# Designing a minibinder for a ryanodine receptor Ryr domain-containing protein

The target is a ryanodine receptor Ryr domain-containing protein, possibly represented here by just one domain. The binding site is a largely helical surface, where alanines and other nonpolar residues lie among charged and polar ones.

Target sequence: MDDSKVEACARAAHEANRAYCIALGDHSQAPWDIAPEWQRHSVREGVRGALAGNSPEQSHDGWCRLKVAEGWAWGAVKDPEAKTHPCLVPYDALPPEHKAKDRLFLTVVRSVAAALGLPIQYAGGGHSVGVAPKASSISTSGFPAVKPTGDGG

Starting binder, 67 residues: MTKEEKAIYESFSKEERKSLRRAVRFLKKQFSKKQFEKILKVIGEESKDDDYSDIVRLFYIIAKYDD

Structure prediction before any mutation:
């Protein structure tokens, strides 16, 4: 049950972010059903982080820590073979369109989860921005899309 | 559409509006009518948060007025 609901959130969030990427001229994202498994896994992890109460900054920070633990480093060009990614920067250094993708992802996940009765942990009476980083619950990789849809770009 | 909603809507490009409409219609296809009504309600509540970006507000506006 929980896995199917996480899947439904992931599919919806992926397609929303893919649609926004297209608006920005980025057509590199595959539709959910033909996206590579590593990308779908990354989106599911992003969903779990959103359900656990992660802010967009916390999600990005967690993604960065996961990538660094996997051997990735900053590079001007995304290169999975070299394990370089241009979005391995602090959240405040992300371009506004990437921050917008993070917010869209979060909203879609939480709205779908609410409709499906999937438990959501909220940040209480304020934002959790600036709290100590948690263990990463977001994993993204691949193309220039936002981290929740496979790549942190 | 209210005056505020129209200002937000018009602040985005036609391409952005078209692409987000595609995403809204994907949600309508993937979920029952009852589920989508709940999705829309939650998006509406979150879109009023001053900490959220205008993209979430645009998404809500499109979802609210898409027939």
């Amino acid at each position: 049950m929980d896995d199917s609901k996480v899947e439904a959130c992931a599919r919806a969030a992926h397609e929303a972010n893919r649609a926004y990427c297209i608006a920005l001229g980025d057509h590199s994202q595959a539709p959910w059903d033909i996206a590579p498994e590593w990308q779908r896994h990354s989106v599911r992890e992003g969903v779990r982080g959103a359900l656990a109460g992660n802010s967009p900054e916390q999600s990005h920070d967690g993604w960065c820590r996961l990538k660094v633990a996997e051997g990735w480093a900053w590079g001007a060009v995304k290169d999975p073979e070299a394990k370089t990614h241009p979005c391995l920067v602090p959240y405040d250094a992300l371009p506004p369109e990437h921050k917008a993708k993070d917010r869209l992802f979060l909203t879609v996940v939480r709205s779908v989860a609410a409709a499906l009765g999937l438990p959501i942990q909220y940040a209480g009476g304020g934002h959790s921005v600036g709290v100590a980083p948690k263990a990463s619950s977001i994993s993204t990789s691949g193309f220039p899309a936002v981290k929740p849809t496979g790549d942190g770009g | 559409m209210t005056k505020e909603e129209k200002a937000i809507y018009e602040s985005f490009s036609k391409e952005e509006r078209k692409s987000l409409r595609r995403a809204v219609r994907f949600l309508k296809k993937q979920f029952s009518k009852k589920q989508f009504e709940k999705i829309l309600k939650v998006i509406g509540e979150e879109s009023k948060d001053d900490d959220y970006s205008d993209i979430v507000r645009l998404f809500y506006i499109i979802a609210k007025y898409d027939d």

All structures and outcomes here are computed predictions, and real binding may differ. Each candidate is made from the best design so far and compared with it. Target residues are always labelled as such; all others are the binder's.

## Helices 3 and 4 and the loop between them

The first candidate is I55->V + V56->A, in helix 4. I55 rests on target Y20 and A100, and V56 on target R103 and T107. The modelled interaction gets weaker. V55 adds target L104, but A56 loses target R103, and the hydrogen bond from E46 to target T107 disappears. The shorter side chains probably fill this patch less well.

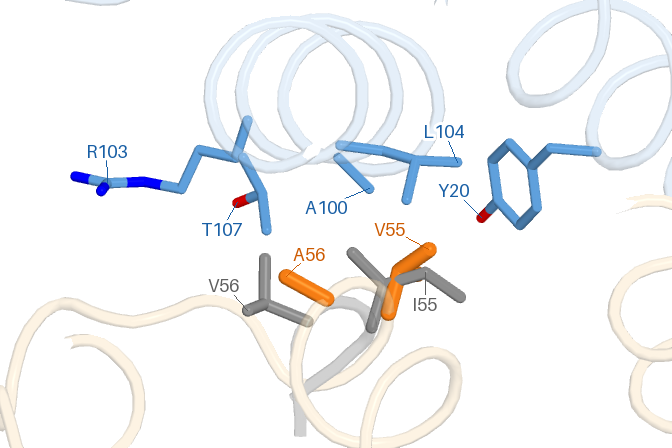
I55->V + V56->A near target Y20, A100, R103, L104 and T107, with old side chains gray, new ones orange and target residues blue. Only one of the repeated predictions is pictured each time, with dashes for its possible hydrogen bonds; the discussion ignores those that don't recur across predictions.

Next comes E45->K + Y52->Q. E45 has no steady target contact, while Y52, in the loop, grazes target R103, L106, T107 and R110. The predicted effect is positive, and this becomes the best design so far. K45 stays clear and Q52 touches only lightly, but D51 gains a salt bridge to target R103 and S53 settles against that arginine. Removing the bulky ring may let the loop fit better, though the charge reversal could also contribute.

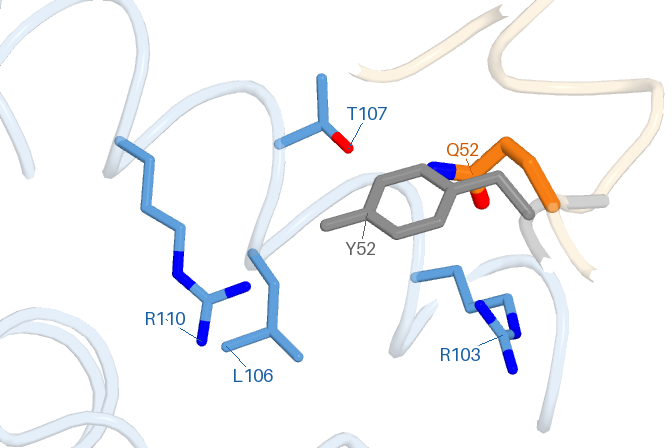
Y52->Q beside target R103, L106, T107 and R110.

In L27->A + K38->A, the original leucine lies against target A12. The lysine covers target A114 and A115 and hydrogen-bonds to the backbone of target A114. The modelled interaction gets much weaker, with no reliable placement of the binder. Alanine may be too short to reach these small target residues, but neither substitution can be singled out.

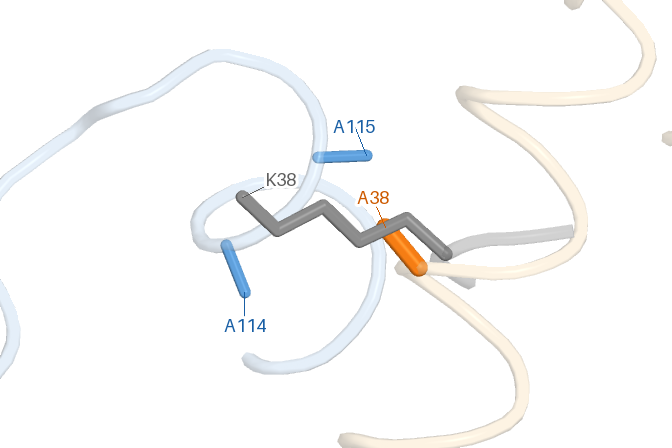
K38->A, overlaid on the earlier design's pose, with target A114 and A115.

## Helix 2

E16->A + F26->Y changes a glutamate touching target A23 and a ring lying on target R11 and E15. The predicted effect is neutral, so neither substitution is kept. A16 still meets target A23, and Y26 retains target E15. Tyrosine apparently preserves enough of the flat aromatic surface.

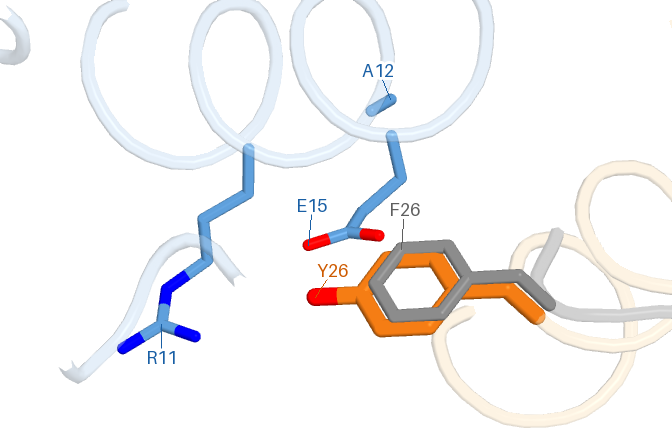
F26->Y with target R11, A12 and E15.

The following candidate, E15->D + S19->A, alters two residues near target A23: E15 brushes it and S19 sits against it. The modelled interaction gets stronger, giving a new best design so far. D15 now contacts target A23, and A19 meets target A19. Nearby, E16 hydrogen-bonds to target Y20 and L20 reaches target L104. Helix 2 seems to settle slightly differently, a benefit that cannot be assigned to either substitution alone.

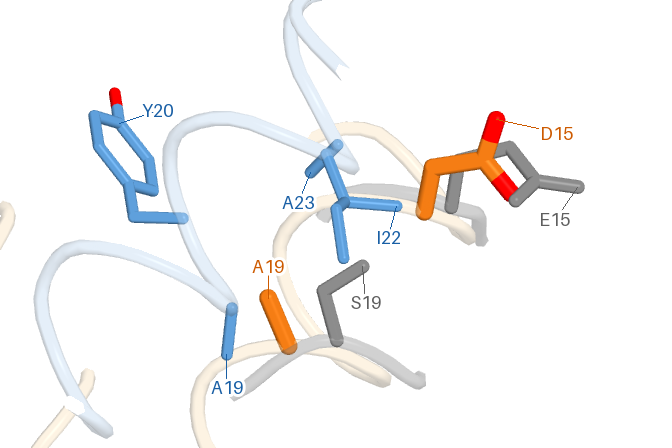
E15->D + S19->A facing target A19, Y20, I22 and A23.

## The nonpolar middle and its borders

I43->M + F59->L replaces an isoleucine on target T107 and a phenylalanine on target L104 and V108. The modelled interaction holds steady, and the candidate is set aside. M43 only skims the target and L59 keeps just target L104, while E46 gains a salt bridge to target R110. That bridge may offset the thinner packing.

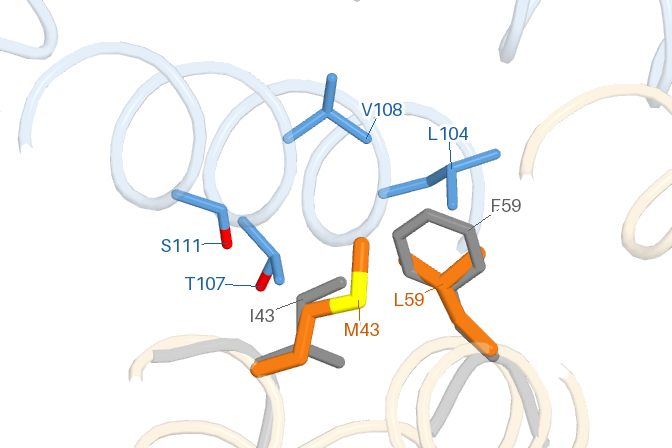
I43->M + F59->L around target L104, T107, V108 and S111.

A19->E + F59->A again changes the ring on target L104 and V108, along with the alanine facing target A19. Here the predicted effect is negative. E19 spreads over target A19, I22 and A23, but E16 loses target Y20, and A59 makes no lasting contact. A gap left by the ring is a plausible cause, since leucine could still reach target L104.

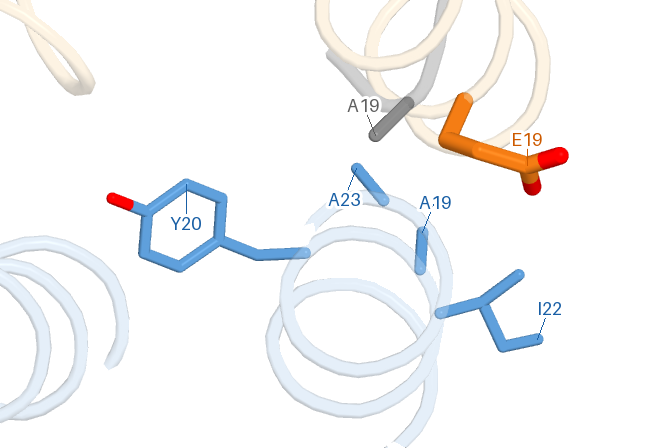
A19->E beside target A19, Y20, I22 and A23.

With F26->D + V56->T, the residues replaced are the ring now spanning target R11, A12 and E15 and the valine on target R103 and T107. The modelled interaction weakens. D26 puts a negative charge near target E15, where repulsion is likely. T56 hydrogen-bonds to the backbone of target L104 but, like alanine earlier, gives up target R103.

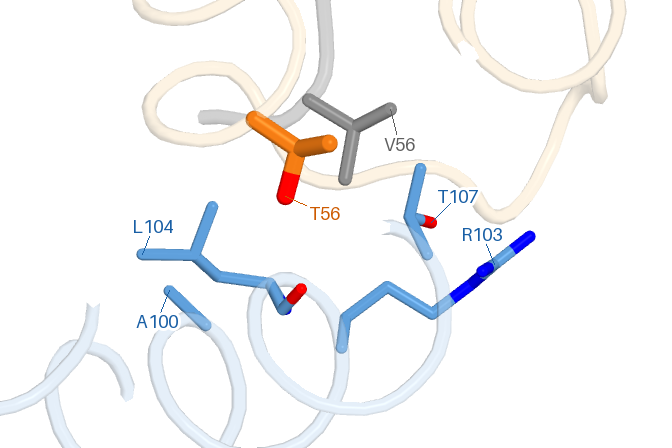
V56->T among target A100, R103, L104 and T107.

I39->T + F59->M involves two nonpolar contacts: I39 in helix 3 covers target S111, V112 and A115, and F59 covers target L104 and V108. The predicted effect is strongly negative, and no dependable binding arrangement emerges. Threonine brings a hydroxyl to a mostly nonpolar patch, and methionine trades a rigid ring for a flexible chain. Either could loosen the fit.

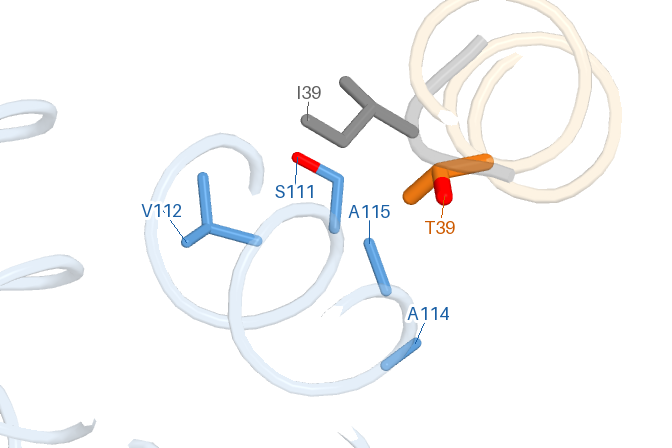
I39->T, superimposed on the earlier design's pose, with target S111, V112, A114 and A115.

F26->H + I39->V revisits the ring on target R11, A12 and E15 and the isoleucine on target S111, V112 and A115. The modelled interaction becomes far weaker. H26 has no persistent contact, and V39 keeps only target S111. Valine is just one carbon smaller, suggesting that reach matters here, although the smaller, more polar ring may share responsibility.

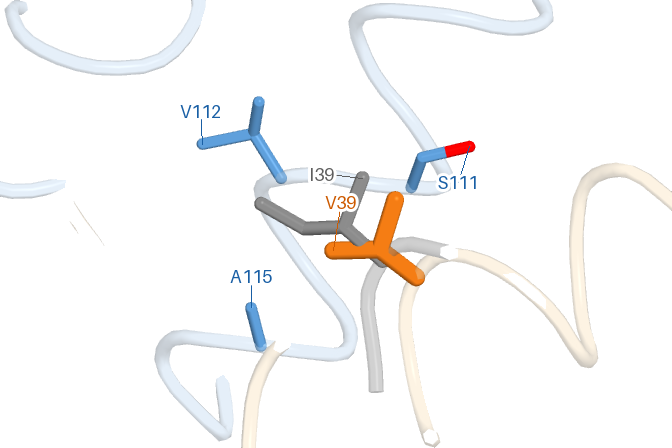
I39->V against target S111, V112 and A115.

## The loops and neighboring helices

In F26->L + Q52->H, the phenylalanine starts on target R11, A12 and E15, and the glutamine, in the best design so far, hydrogen-bonds to target R103. The predicted effect is negative. L26 retains only target E15, H52 loses the hydrogen bond, and S53 leaves target R103. Leucine may lack the ring's breadth, and histidine the flexibility of glutamine.

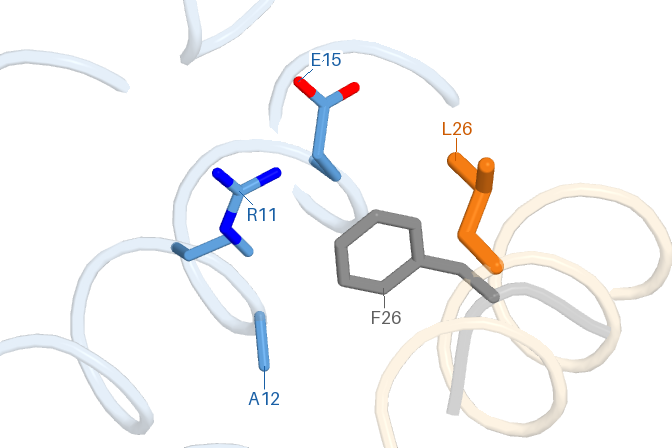
F26->L near target R11, A12 and E15.

F31->I + Q52->D changes both loops at the interface. F31 nestles among target A8, V112 and L116, and Q52 bonds to target R103. The modelled interaction gets much weaker, leaving the binder's position uncertain. Isoleucine may fill the ring's nonpolar niche poorly. Aspartate could complement arginine's charge, but it is shorter than glutamine.

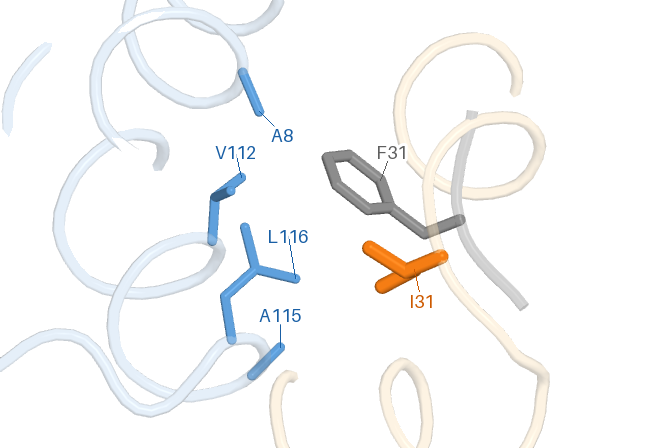
F31->I among target A8, V112, A115 and L116.

S53->E + I55->M lengthens a serine touching target R103 and exchanges the isoleucine on target Y20 and A100. The result is a weaker modelled interaction. E53 adds target A100 without forming a salt bridge, and M55 adds target L104. Meanwhile, L20 loses target L104 and the backbone of D51 loses its hydrogen bond to target R103. The new contacts perhaps come at their neighbors' expense.

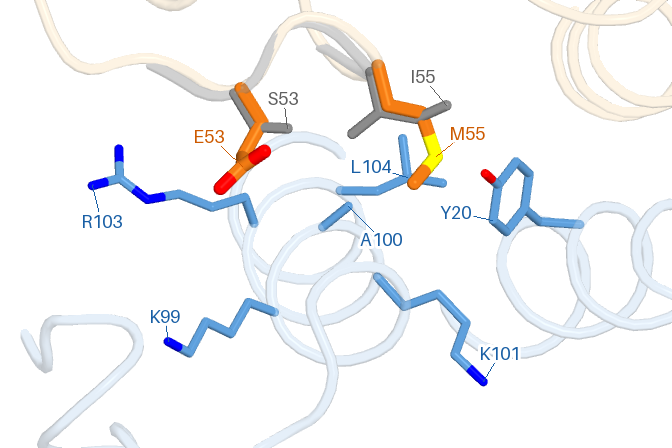
S53->E + I55->M near target Y20, A100, R103 and L104.

I43->Q + E46->T concerns two residues that lie against target T107, with E46 also hydrogen-bonding to it. The predicted effect is negative, and large. Q43 bonds to target S111 and T46 still bonds to target T107, but neither packs against that threonine. The backbone bond from D51 to target R103 also goes. These hydrogen bonds apparently cannot replace close packing.

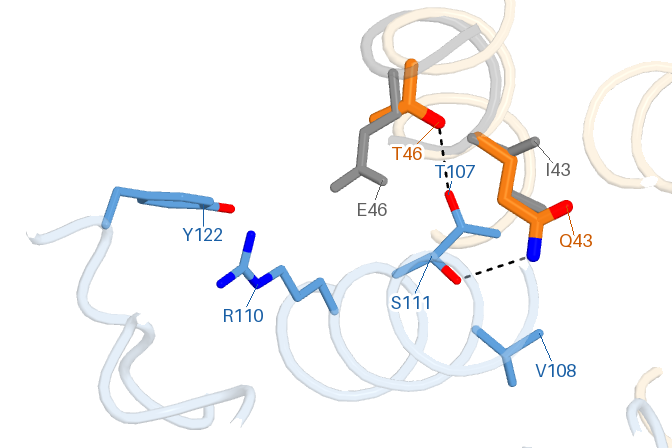
I43->Q + E46->T with target T107, V108, R110 and S111.

## The edges of the interface

Q30->R + K38->H replaces a glutamine grazing target R11 and a lysine resting on target A115. The modelled interaction is essentially unchanged, and the candidate is not adopted. H38 covers target A114 and A115, while R30 lies against target R11. Added packing may balance the repulsion between the arginines.

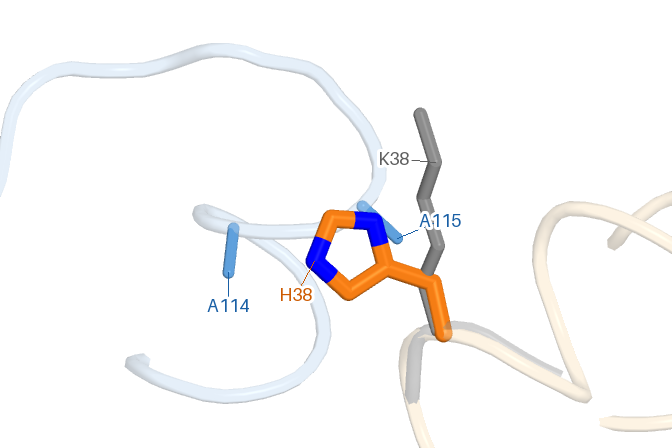
K38->H beside target A114 and A115.

In D15->I + A19->E, the aspartate starts against target A23 and the alanine against target A19. The predicted effect is about nil, so the best design so far stays. I15 makes only glancing contact, while E19 again spans target A19, I22 and A23. This tolerance of glutamate suggests that F59->A drove the earlier decline, unless I15 compensates here.

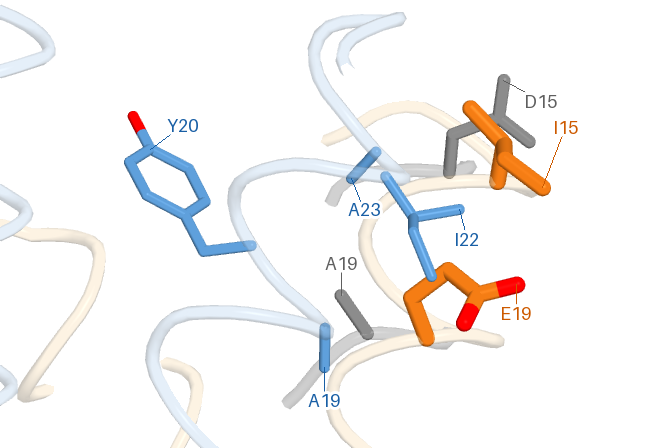
D15->I + A19->E facing target A19, Y20, I22 and A23.

F31->I + S53->Q alters the ring among target A8, V112 and L116, together with the serine on target R103. The modelled interaction weakens sharply, and the binder finds no convincing position. F31->I has now given this result with different partners, which implicates the loss of the ring without isolating it.

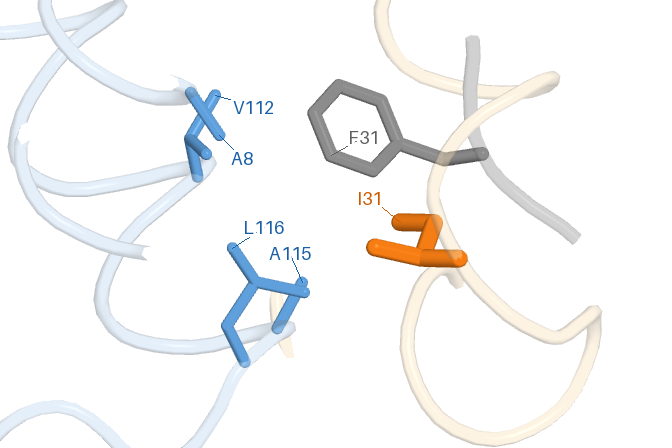
F31->I with target A8, V112, A115 and L116.

F26->Q + L27->I changes the phenylalanine on target R11, A12 and E15 and a leucine that now only brushes target A12 and V112. The predicted effect is negative. Q26 merely skims target E15 and R18, and I27 remains loosely engaged. Q30 gains a hydrogen bond to the backbone of target A8, which seemingly cannot make up for the lost aromatic surface.

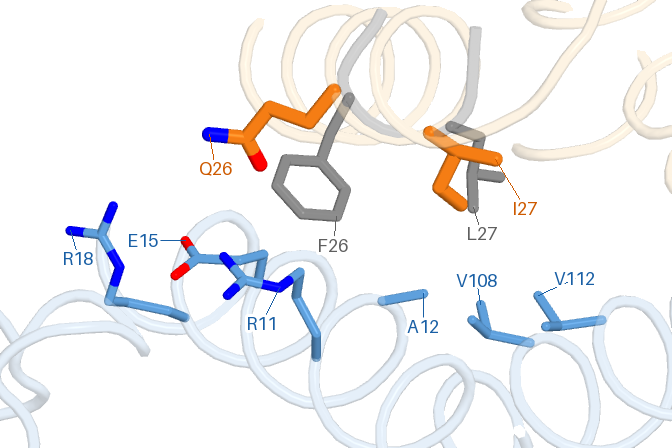
F26->Q + L27->I near target R11, A12, E15, R18, V108 and V112.

## What the target asks of a binder

The best design overall carries E15->D + S19->A + E45->K + Y52->Q. Its modelled interaction is much stronger than the starting binder's, and its interface is predicted with confidence.

Final binder sequence: MTKEEKAIYESFSKDERKALRRAVRFLKKQFSKKQFEKILKVIGKESKDDDQSDIVRLFYIIAKYDD

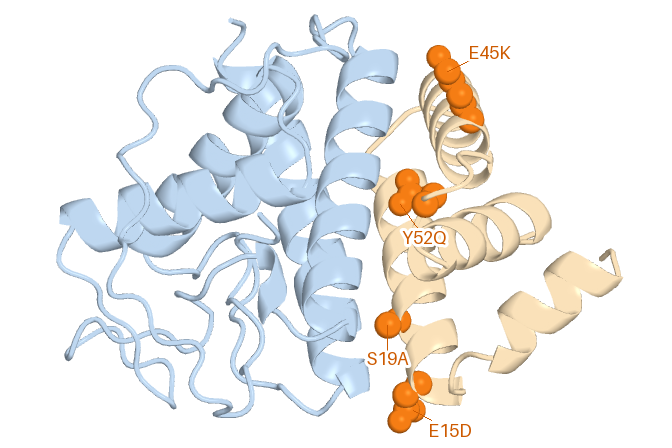
The final complex, with the target pale blue, the binder pale orange and side chains that differ from the start as orange spheres.

Because the substitutions come in pairs, preferences at single positions are inferences. The predictions favor a well-filled nonpolar center: F31 against target A8, V112 and L116, I39 against target S111, V112 and A115, and a bulky residue at binder position 59 on target L104, with leucine apparently tolerated alongside M43. I55 and V56 fare better than the alternatives tried. Binder position 26 seems to need a broad ring, phenylalanine or tyrosine, beside target E15.

Around target T107, the predictions favor a nonpolar residue at binder position 43 and the packing and hydrogen bond of E46. Target R103 suits the polar loop of D51, Q52 and S53. Binder positions 15, 16, 19 and 30 appear more forgiving, and position 38 accepts lysine or histidine.

The changes to avoid, on these predictions, are shrinking the central side chains, placing a negative charge beside target E15, enlarging S53 and trading snug nonpolar packing for hydrogen bonds.